Researcher: The target is a DUF6894 domain-containing protein from Hyphomicrobiales, possibly just one domain of it: MPRYFVDTDDGTTSVVDREGFEFADPGAARNAAIRALRDMAADSLPDGTSRTFRVAVRANARTLLYSATLIFEGHWEKGLPGAGN

The starting binder is a nanobody, numbered sequentially along its chain: QVQLQESGGGLVQAGGSLRLSCAASERNIRRYSFGWFRQGPGKEREFAAAITAYLGPTYYADSVKGRFTISRDNDKNTVYLQMNSLKPDDTAVYYCAAARYGSSDDYNFESEYDYWGQGTQVTVSS

Predicted starting complex, target first:
């Protein structure tokens, strides 16, 4: 089976995949990466006012096949606790 | 705080196989990276294998690559080390270790792991 590399970023730390995984096709690699993205968000939120989660699927060190970003931004409206310091 | 307990060690003949288990007390182990380290008689403790948080990329020492396989079962809060084609040089106490996601850039260094098990003895006879 082909080998793919999946990098992750939970908003504070990036992890580069140096070993890779065997997947049947790039769609399978994409689905696994999206699952990791969802899980990282579920474990880290709520987490203040903003957080950005990223995943990337590579075929090798230089070839990016897929990337996804999940952005959380939360704001208190004017006149509520924490708004506008 | 994560408590780790290894099991599955024992005596095996060269060429044989064993599967080690590392049970974690903490639920939701998907957010932790795990490593297996080993210390042979009169030797320093050395890296054997690691599996990273969430997606779970794996890393292996050259001495075990192709023979050992690390895996995890997040539903059972357990990490495994499948050891095949065992050699007398694989005789060691095997330790399970854990670190939070992203707390370590180099999973082959024991200083990068915050939680450790007690170890389980593996003895490979010729």
């Amino acid at each position: 089976m082909p080998r793919y590399f999946v990098d992750t970023d939970d908003g504070t730390t990036s992890v580069v995949d140096r070993e890779g995984f065997e997947f049947a096709d790039p769609g399978a690699a994409r689905n696994a990466a999206i699952r990791a993205l969802r899980d990282m968000a579920a474990d880290s939120l709520p987490d203040g006012t903003s957080r950005t989660f990223r995943v990337a699927v590579r075929a090798n060190a230089r070839t990016l096949l897929y990337s996804a970003t999940l952005i959380f931004e939360g704001h208190w409206e004017k006149g509520l606790p924490g708004a506008g310091n | 705080q994560v408590q780790l307990q290894e099991s599955g060690g024992g005596l095996v003949q060269a060429g044989g196989s064993l599967r080690l288990s590392c049970a974690a007390s903490e639920r939701n182990i998907r957010r932790y990276s795990f490593g297996w380290f080993r210390q042979g008689p009169g030797k320093e403790r050395e890296f054997a294998a690691a599996i990273t948080a969430y997606l779970g990329p794996t890393y292996y020492a050259d001495s075990v690559k192709g023979r050992f396989t690390i895996s995890r079962d997040n539903d059972k809060n357990t990490v495994y080390l499948q050891m095949n084609s065992l050699k007398p040089d694989d005789t060691a106490v095997y330790y399970c270790a854990a670190a939070r996601y992203g707390s370590s850039d180099d999973y082959n260094f024991e200083s990068e792991y915050d939680y450790w098990g007690q170890g389980t003895q593996v003895t490979v006879s010729s």

How does it sit?

Modeller: Every structure and binding outcome here is a prediction from a modeled complex, not a measurement. The binder's Asn28, Arg30 and Tyr54 meet a target helix bearing Asp39 and Asp43. In CDR2, Leu55 lies against a nonpolar patch, while Pro57 and Tyr59 rest on a target loop. From CDR3, Tyr101 reaches the strand carrying the target's Thr8.

Researcher: What about Tyr54Phe with Tyr101Asn? Tyr54 contacts the target's Asp39 and Met40 and hydrogen-bonds to Asp43. Tyr101 hydrogen-bonds to Thr8 and Asp9 and lies against Asp10, Val15 and Met40.

Modeller: The pair is predicted to destabilize the complex severely, leaving no reliable pose. Losing a hydroxyl at 54 or a ring at 101 could each be responsible.

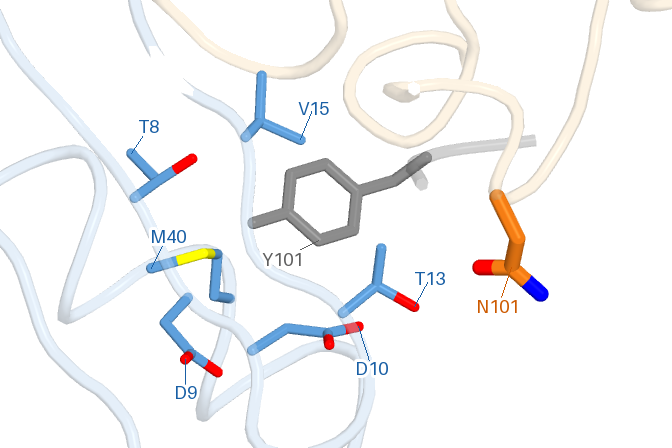
Tyr101Asn overlaid on the earlier pose near target Thr8, Asp10 and Val15, with the old side chain gray, the new orange and target residues blue. Here and below, any dashes link polar atoms that lie close in one sampled model; the text goes by what most predictions agree on, which may be fewer bonds.

Researcher: And Leu55Arg? The leucine touches the target's Val6, Phe21, Ala32 and Ala36.

Modeller: Computed binding falls steeply, and the binder's placement becomes uncertain. A long, charged side chain probably suits that greasy patch poorly.

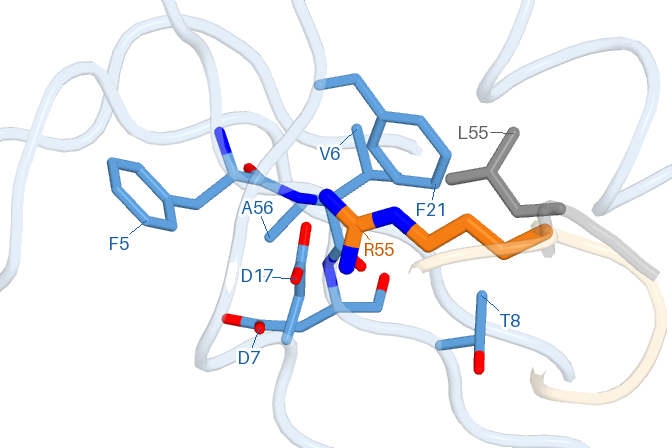
Leu55Arg overlaid on the earlier pose near target Val6, Asp17 and Phe21.

Researcher: Suppose Leu55Ala at that patch comes with Gly102Tyr, where the glycine grazes the target's Thr13 and Val15?

Modeller: That variant scores far below the incumbent, still the starting design, and has no dependable pose. Alanine may cover too little, or tyrosine may crowd CDR3.

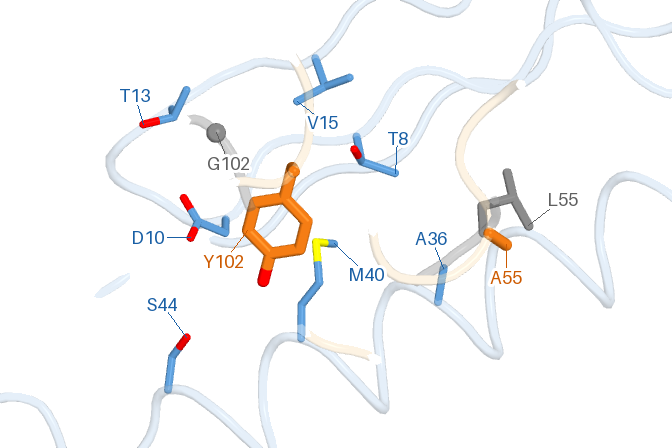
Leu55Ala and Gly102Tyr overlaid on the earlier pose near target Thr13, Val15 and Ala36.

Researcher: How about Tyr54Met alone, replacing the residue that hydrogen-bonds to the target's Asp43?

Modeller: It is expected to be a much weaker binder, with no settled placement. Methionine keeps hydrophobic bulk, so the helix seems to prefer the ring, its hydroxyl, or both.

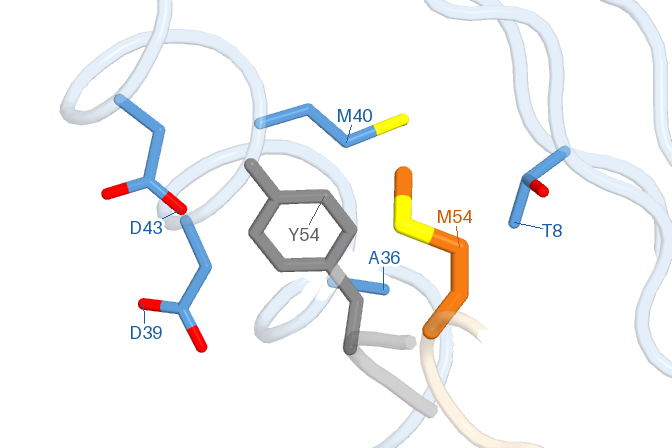
Tyr54Met beside target Asp39, Met40 and Asp43.

Researcher: In CDR1, Asn28 hydrogen-bonds to the target's Asp43, and Arg31 brushes it. What do Asn28Gly and Arg31Leu do?

Modeller: Together they are computed to be highly unfavorable, and no clear pose emerges. Removing a hydrogen-bonding group and a positive charge beside an aspartate is a plausible cause, though their shares are unknown.

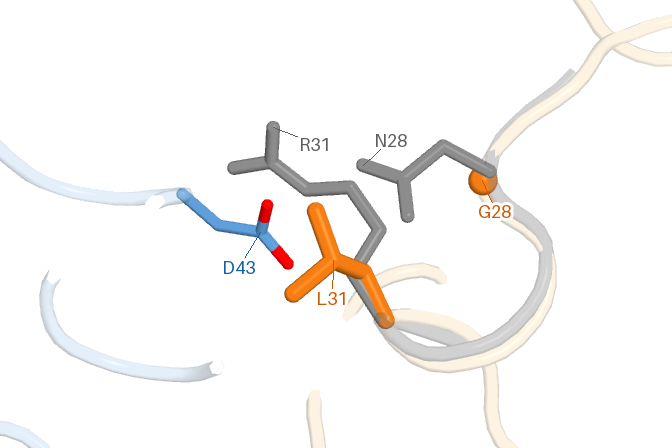
Asn28Gly and Arg31Leu overlaid on the earlier pose near target Asp43.

Researcher: And Arg30Asn? The arginine forms salt bridges with the target's Asp39 and Asp43.

Modeller: Computed binding drops sharply, without a trustworthy pose. Asparagine is polar, but presumably lacks the reach and charge to engage those carboxylates.

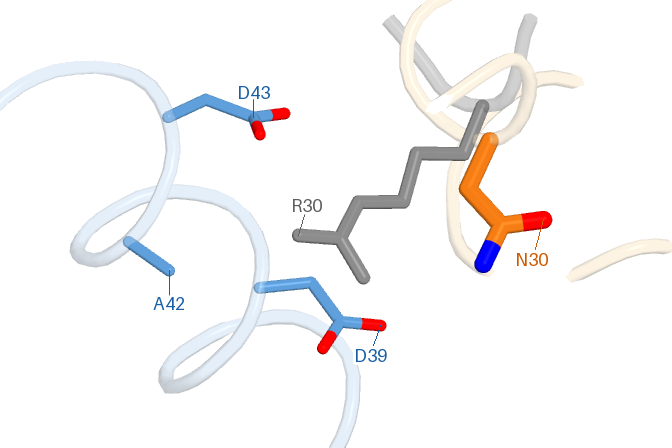
Arg30Asn beside target Asp39, Ala42 and Asp43.

Researcher: What of Tyr54Lys with Tyr101Arg, replacing the tyrosines at the target's Asp43 and Thr8?

Modeller: This variant scores far below the incumbent and cannot be placed reliably. Despite the nearby aspartates, positive charge apparently cannot stand in for both rings.

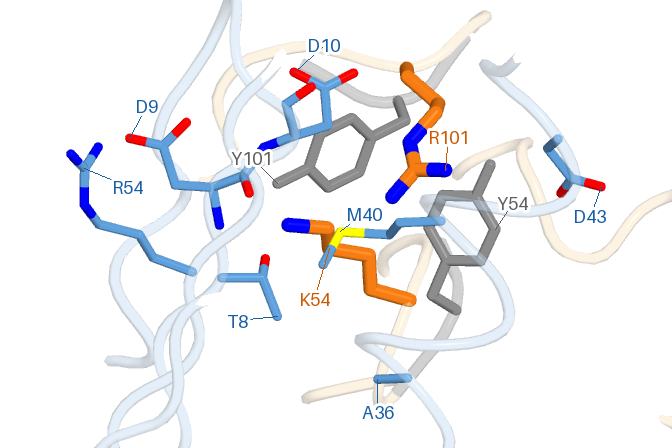
Tyr54Lys and Tyr101Arg overlaid on the earlier pose near target Thr8, Asp10 and Asp43.

Researcher: How does Tyr107Pro fare? That CDR3 tyrosine only skims the target's Val15.

Modeller: It is predicted to stabilize the complex, and the variant becomes the incumbent. Proline makes just a glancing contact with the target's Arg18, so contacts don't explain the gain. It may restrain the loop in a useful shape.

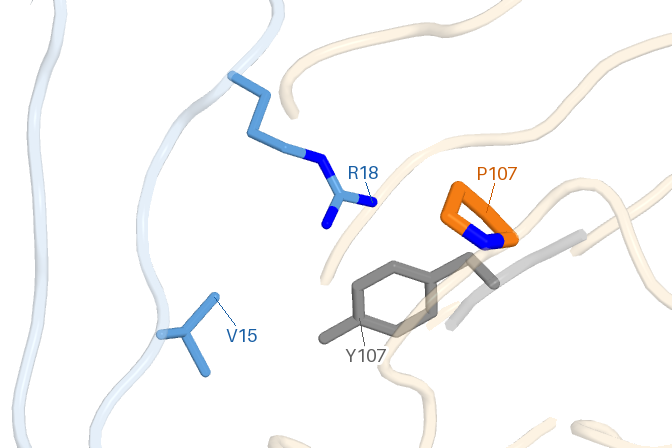
Tyr107Pro beside target Val15 and Arg18.

Researcher: With Pro107 carried forward, what about Arg30Ser, at the arginine that pairs with the target's Asp39 and Asp43?

Modeller: Computed binding goes down. Serine keeps no steady contact with the target. As with asparagine, the likely cost is the missing salt bridges.

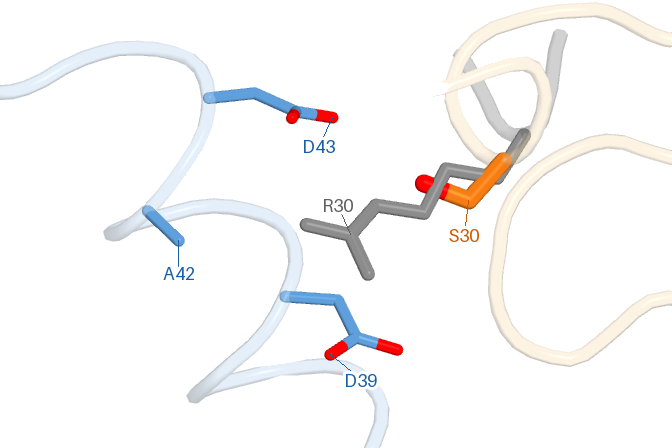
Arg30Ser beside target Asp39, Ala42 and Asp43.

Researcher: And Leu55Phe, where leucine meets the target's Val6, Phe21, Ala32 and Ala36?

Modeller: The variant is expected to be a weaker binder. The ring touches the target's Phe21, Phe23 and Ala32 but leaves Val6 and Ala36. Shape seems to matter here as well as hydrophobicity.

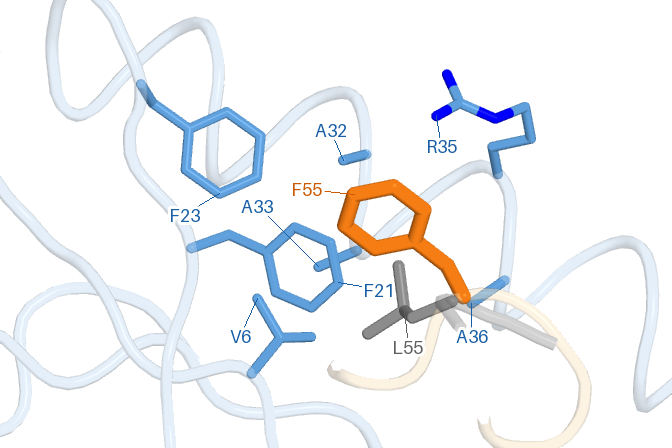
Leu55Phe among target Val6, Phe21, Phe23 and Ala32.

Researcher: What if Leu55Val at the same patch is paired with Gly102Ile, at the glycine lightly touching the target's Thr13 and Val15?

Modeller: That is predicted to destabilize the complex greatly, and the pose is unresolved. Isoleucine might crowd a spot that held no side chain, but this pairing cannot assign the blame.

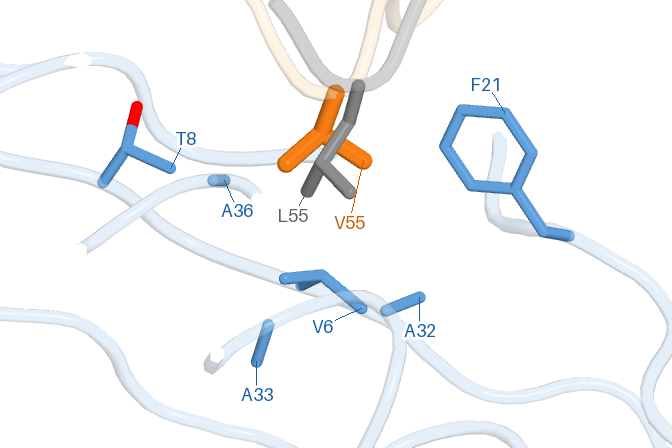
Leu55Val among target Val6, Phe21 and Ala36.

Researcher: How about Pro57Lys? In the incumbent, the proline rests on the target's Asp17 and Phe21.

Modeller: Computed binding goes up, so Lys57 joins Pro107 in the incumbent. Lysine still lies against the target's Phe21, and adds a salt bridge to Glu19 and a hydrogen bond to the Gly20 backbone. Complementing this acidic loop probably outweighs being near the target's positive Arg3 and losing the contact between binder Leu55 and target Ala32.

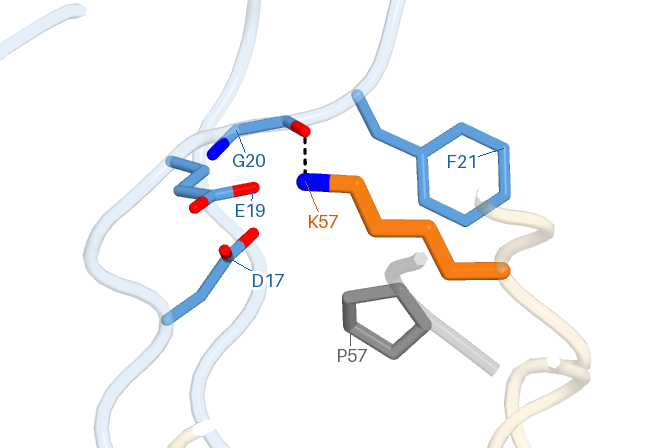
Pro57Lys beside target Asp17, Glu19, Gly20 and Phe21.

Researcher: And Asn28Arg with Leu55Val? Asn28 hydrogen-bonds to the target's Asp43, and Leu55 now touches Val6, Thr8 and Ala36.

Modeller: This variant scores above the incumbent and replaces it. Arg28 lies against the target's Asp43 and hydrogen-bonds to its backbone, while Val55 keeps only Val6. Elsewhere, Tyr54 gains contact with the target's Ala36, and Lys57 shifts toward Asp17, away from Arg3 and Gly20. Less helpfully, Arg31 loses a hydrogen bond to the Asp43 backbone, and the binder's Asp106 nears the like-charged target Glu19.

Extra positive charge by the helix or a resettled CDR2 could explain the gain, so neither mutation gets sole credit. Valine is evidently tolerated here, which casts suspicion on Gly102Ile earlier, although the background differs.

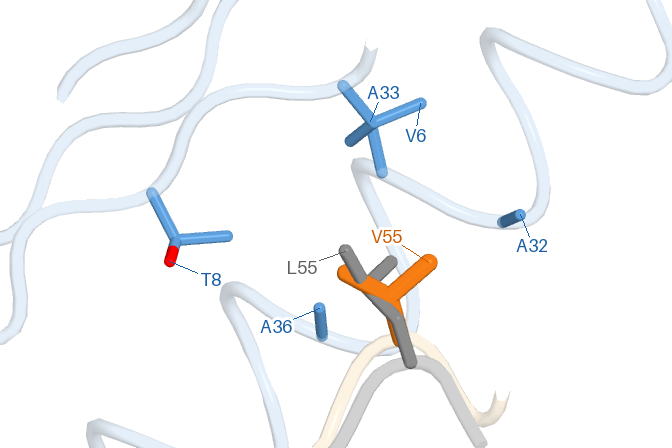
Leu55Val among target Val6, Thr8 and Ala36.

Researcher: What about Tyr101Arg with Asp106Asn? Tyr101 now hydrogen-bonds to the target's Thr8 and Thr13 and lies against Asp10 and Val15. Asp106 sits near the target's Glu19.

Modeller: The combination is computed to be strongly unfavorable. Arg101 hydrogen-bonds to the target's Thr8 and forms a salt bridge with Asp10, but gives up Thr13, Val15 and the backbone hydrogen bonds. Asn106 has no lasting target contact, and Lys57 loses its salt bridge to the target's Asp17. Relieving the repulsion seems not to repay those losses, though the mutations' effects cannot be separated.

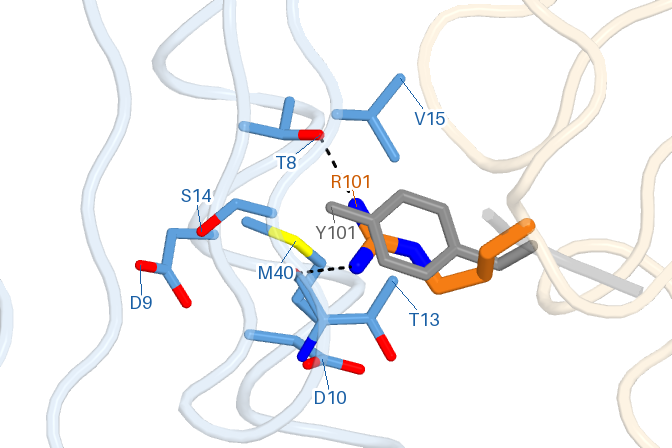
Tyr101Arg among target Thr8, Asp10, Thr13 and Val15.

Researcher: And Tyr101Asn with Gly102Glu, where both original residues touch the target's Thr13 and Val15?

Modeller: Computed binding plunges, leaving no credible pose. Asparagine probably cannot span the tyrosine's site, and glutamate may add crowding or repulsion on an acidic surface.

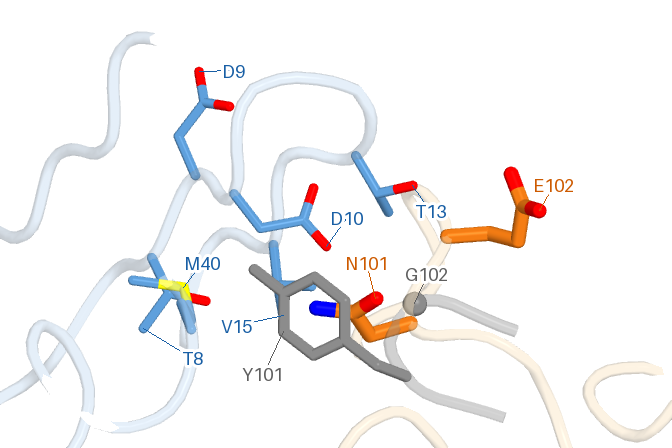
Tyr101Asn and Gly102Glu among target Asp10, Thr13 and Val15.

Researcher: What does Arg31Tyr do? The arginine rests against the target's Asp43.

Modeller: It is expected to be a far weaker binder, with no well-defined placement. That modest contact hardly explains so large a drop, but the charge may help, or the arginine may support CDR1's shape.

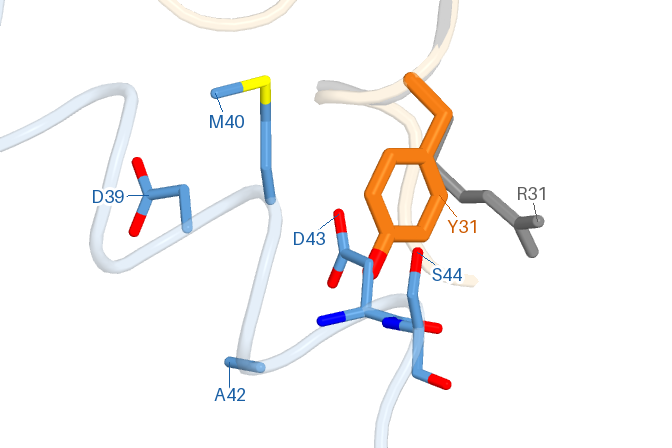
Arg31Tyr overlaid on the earlier pose near target Asp39 and Asp43.

Researcher: Which design comes out best overall?

Modeller: The one carrying Asn28Arg, Leu55Val, Pro57Lys and Tyr107Pro. It has a confidently modeled interface and is predicted to be a much stronger binder than the start: QVQLQESGGGLVQAGGSLRLSCAASERRIRRYSFGWFRQGPGKEREFAAAITAYVGKTYYADSVKGRFTISRDNDKNTVYLQMNSLKPDDTAVYYCAAARYGSSDDPNFESEYDYWGQGTQVTVSS

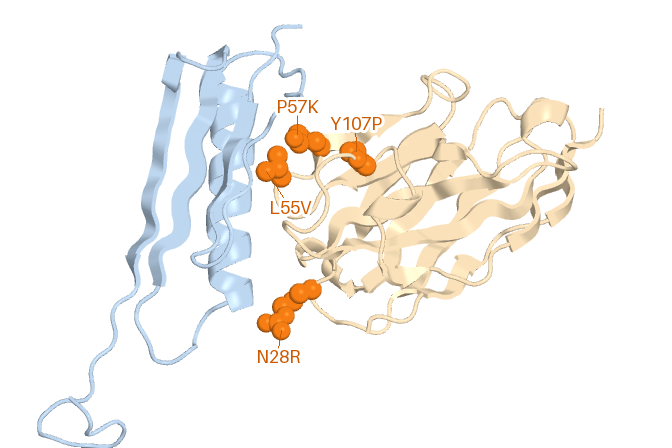
The whole final complex, with the target pale blue, the binder pale orange and side chains that differ from the start as orange spheres.

Researcher: So what does this target want from a binder?

Modeller: The predictions favor positive side chains facing its acidic patches: arginines at binder positions 30 and 31 by the helix, perhaps another at 28, and lysine at 57 by the target's Asp17 and Glu19. They favor tyrosine at 54, combining packing with a hydrogen bond to the target's Asp43, and at 101, reaching the backbone around Thr8, although 101 never changes alone. Position 55 suits a branched aliphatic residue, leucine or valine, against the target's Val6, and proline is preferred to tyrosine at 107.

They argue against short neutral residues at 30, charge or an aromatic ring at 55, and trading either of the tyrosines at 54 and 101 for a charge. Glycine looks safest at 102, though every replacement there comes with another mutation.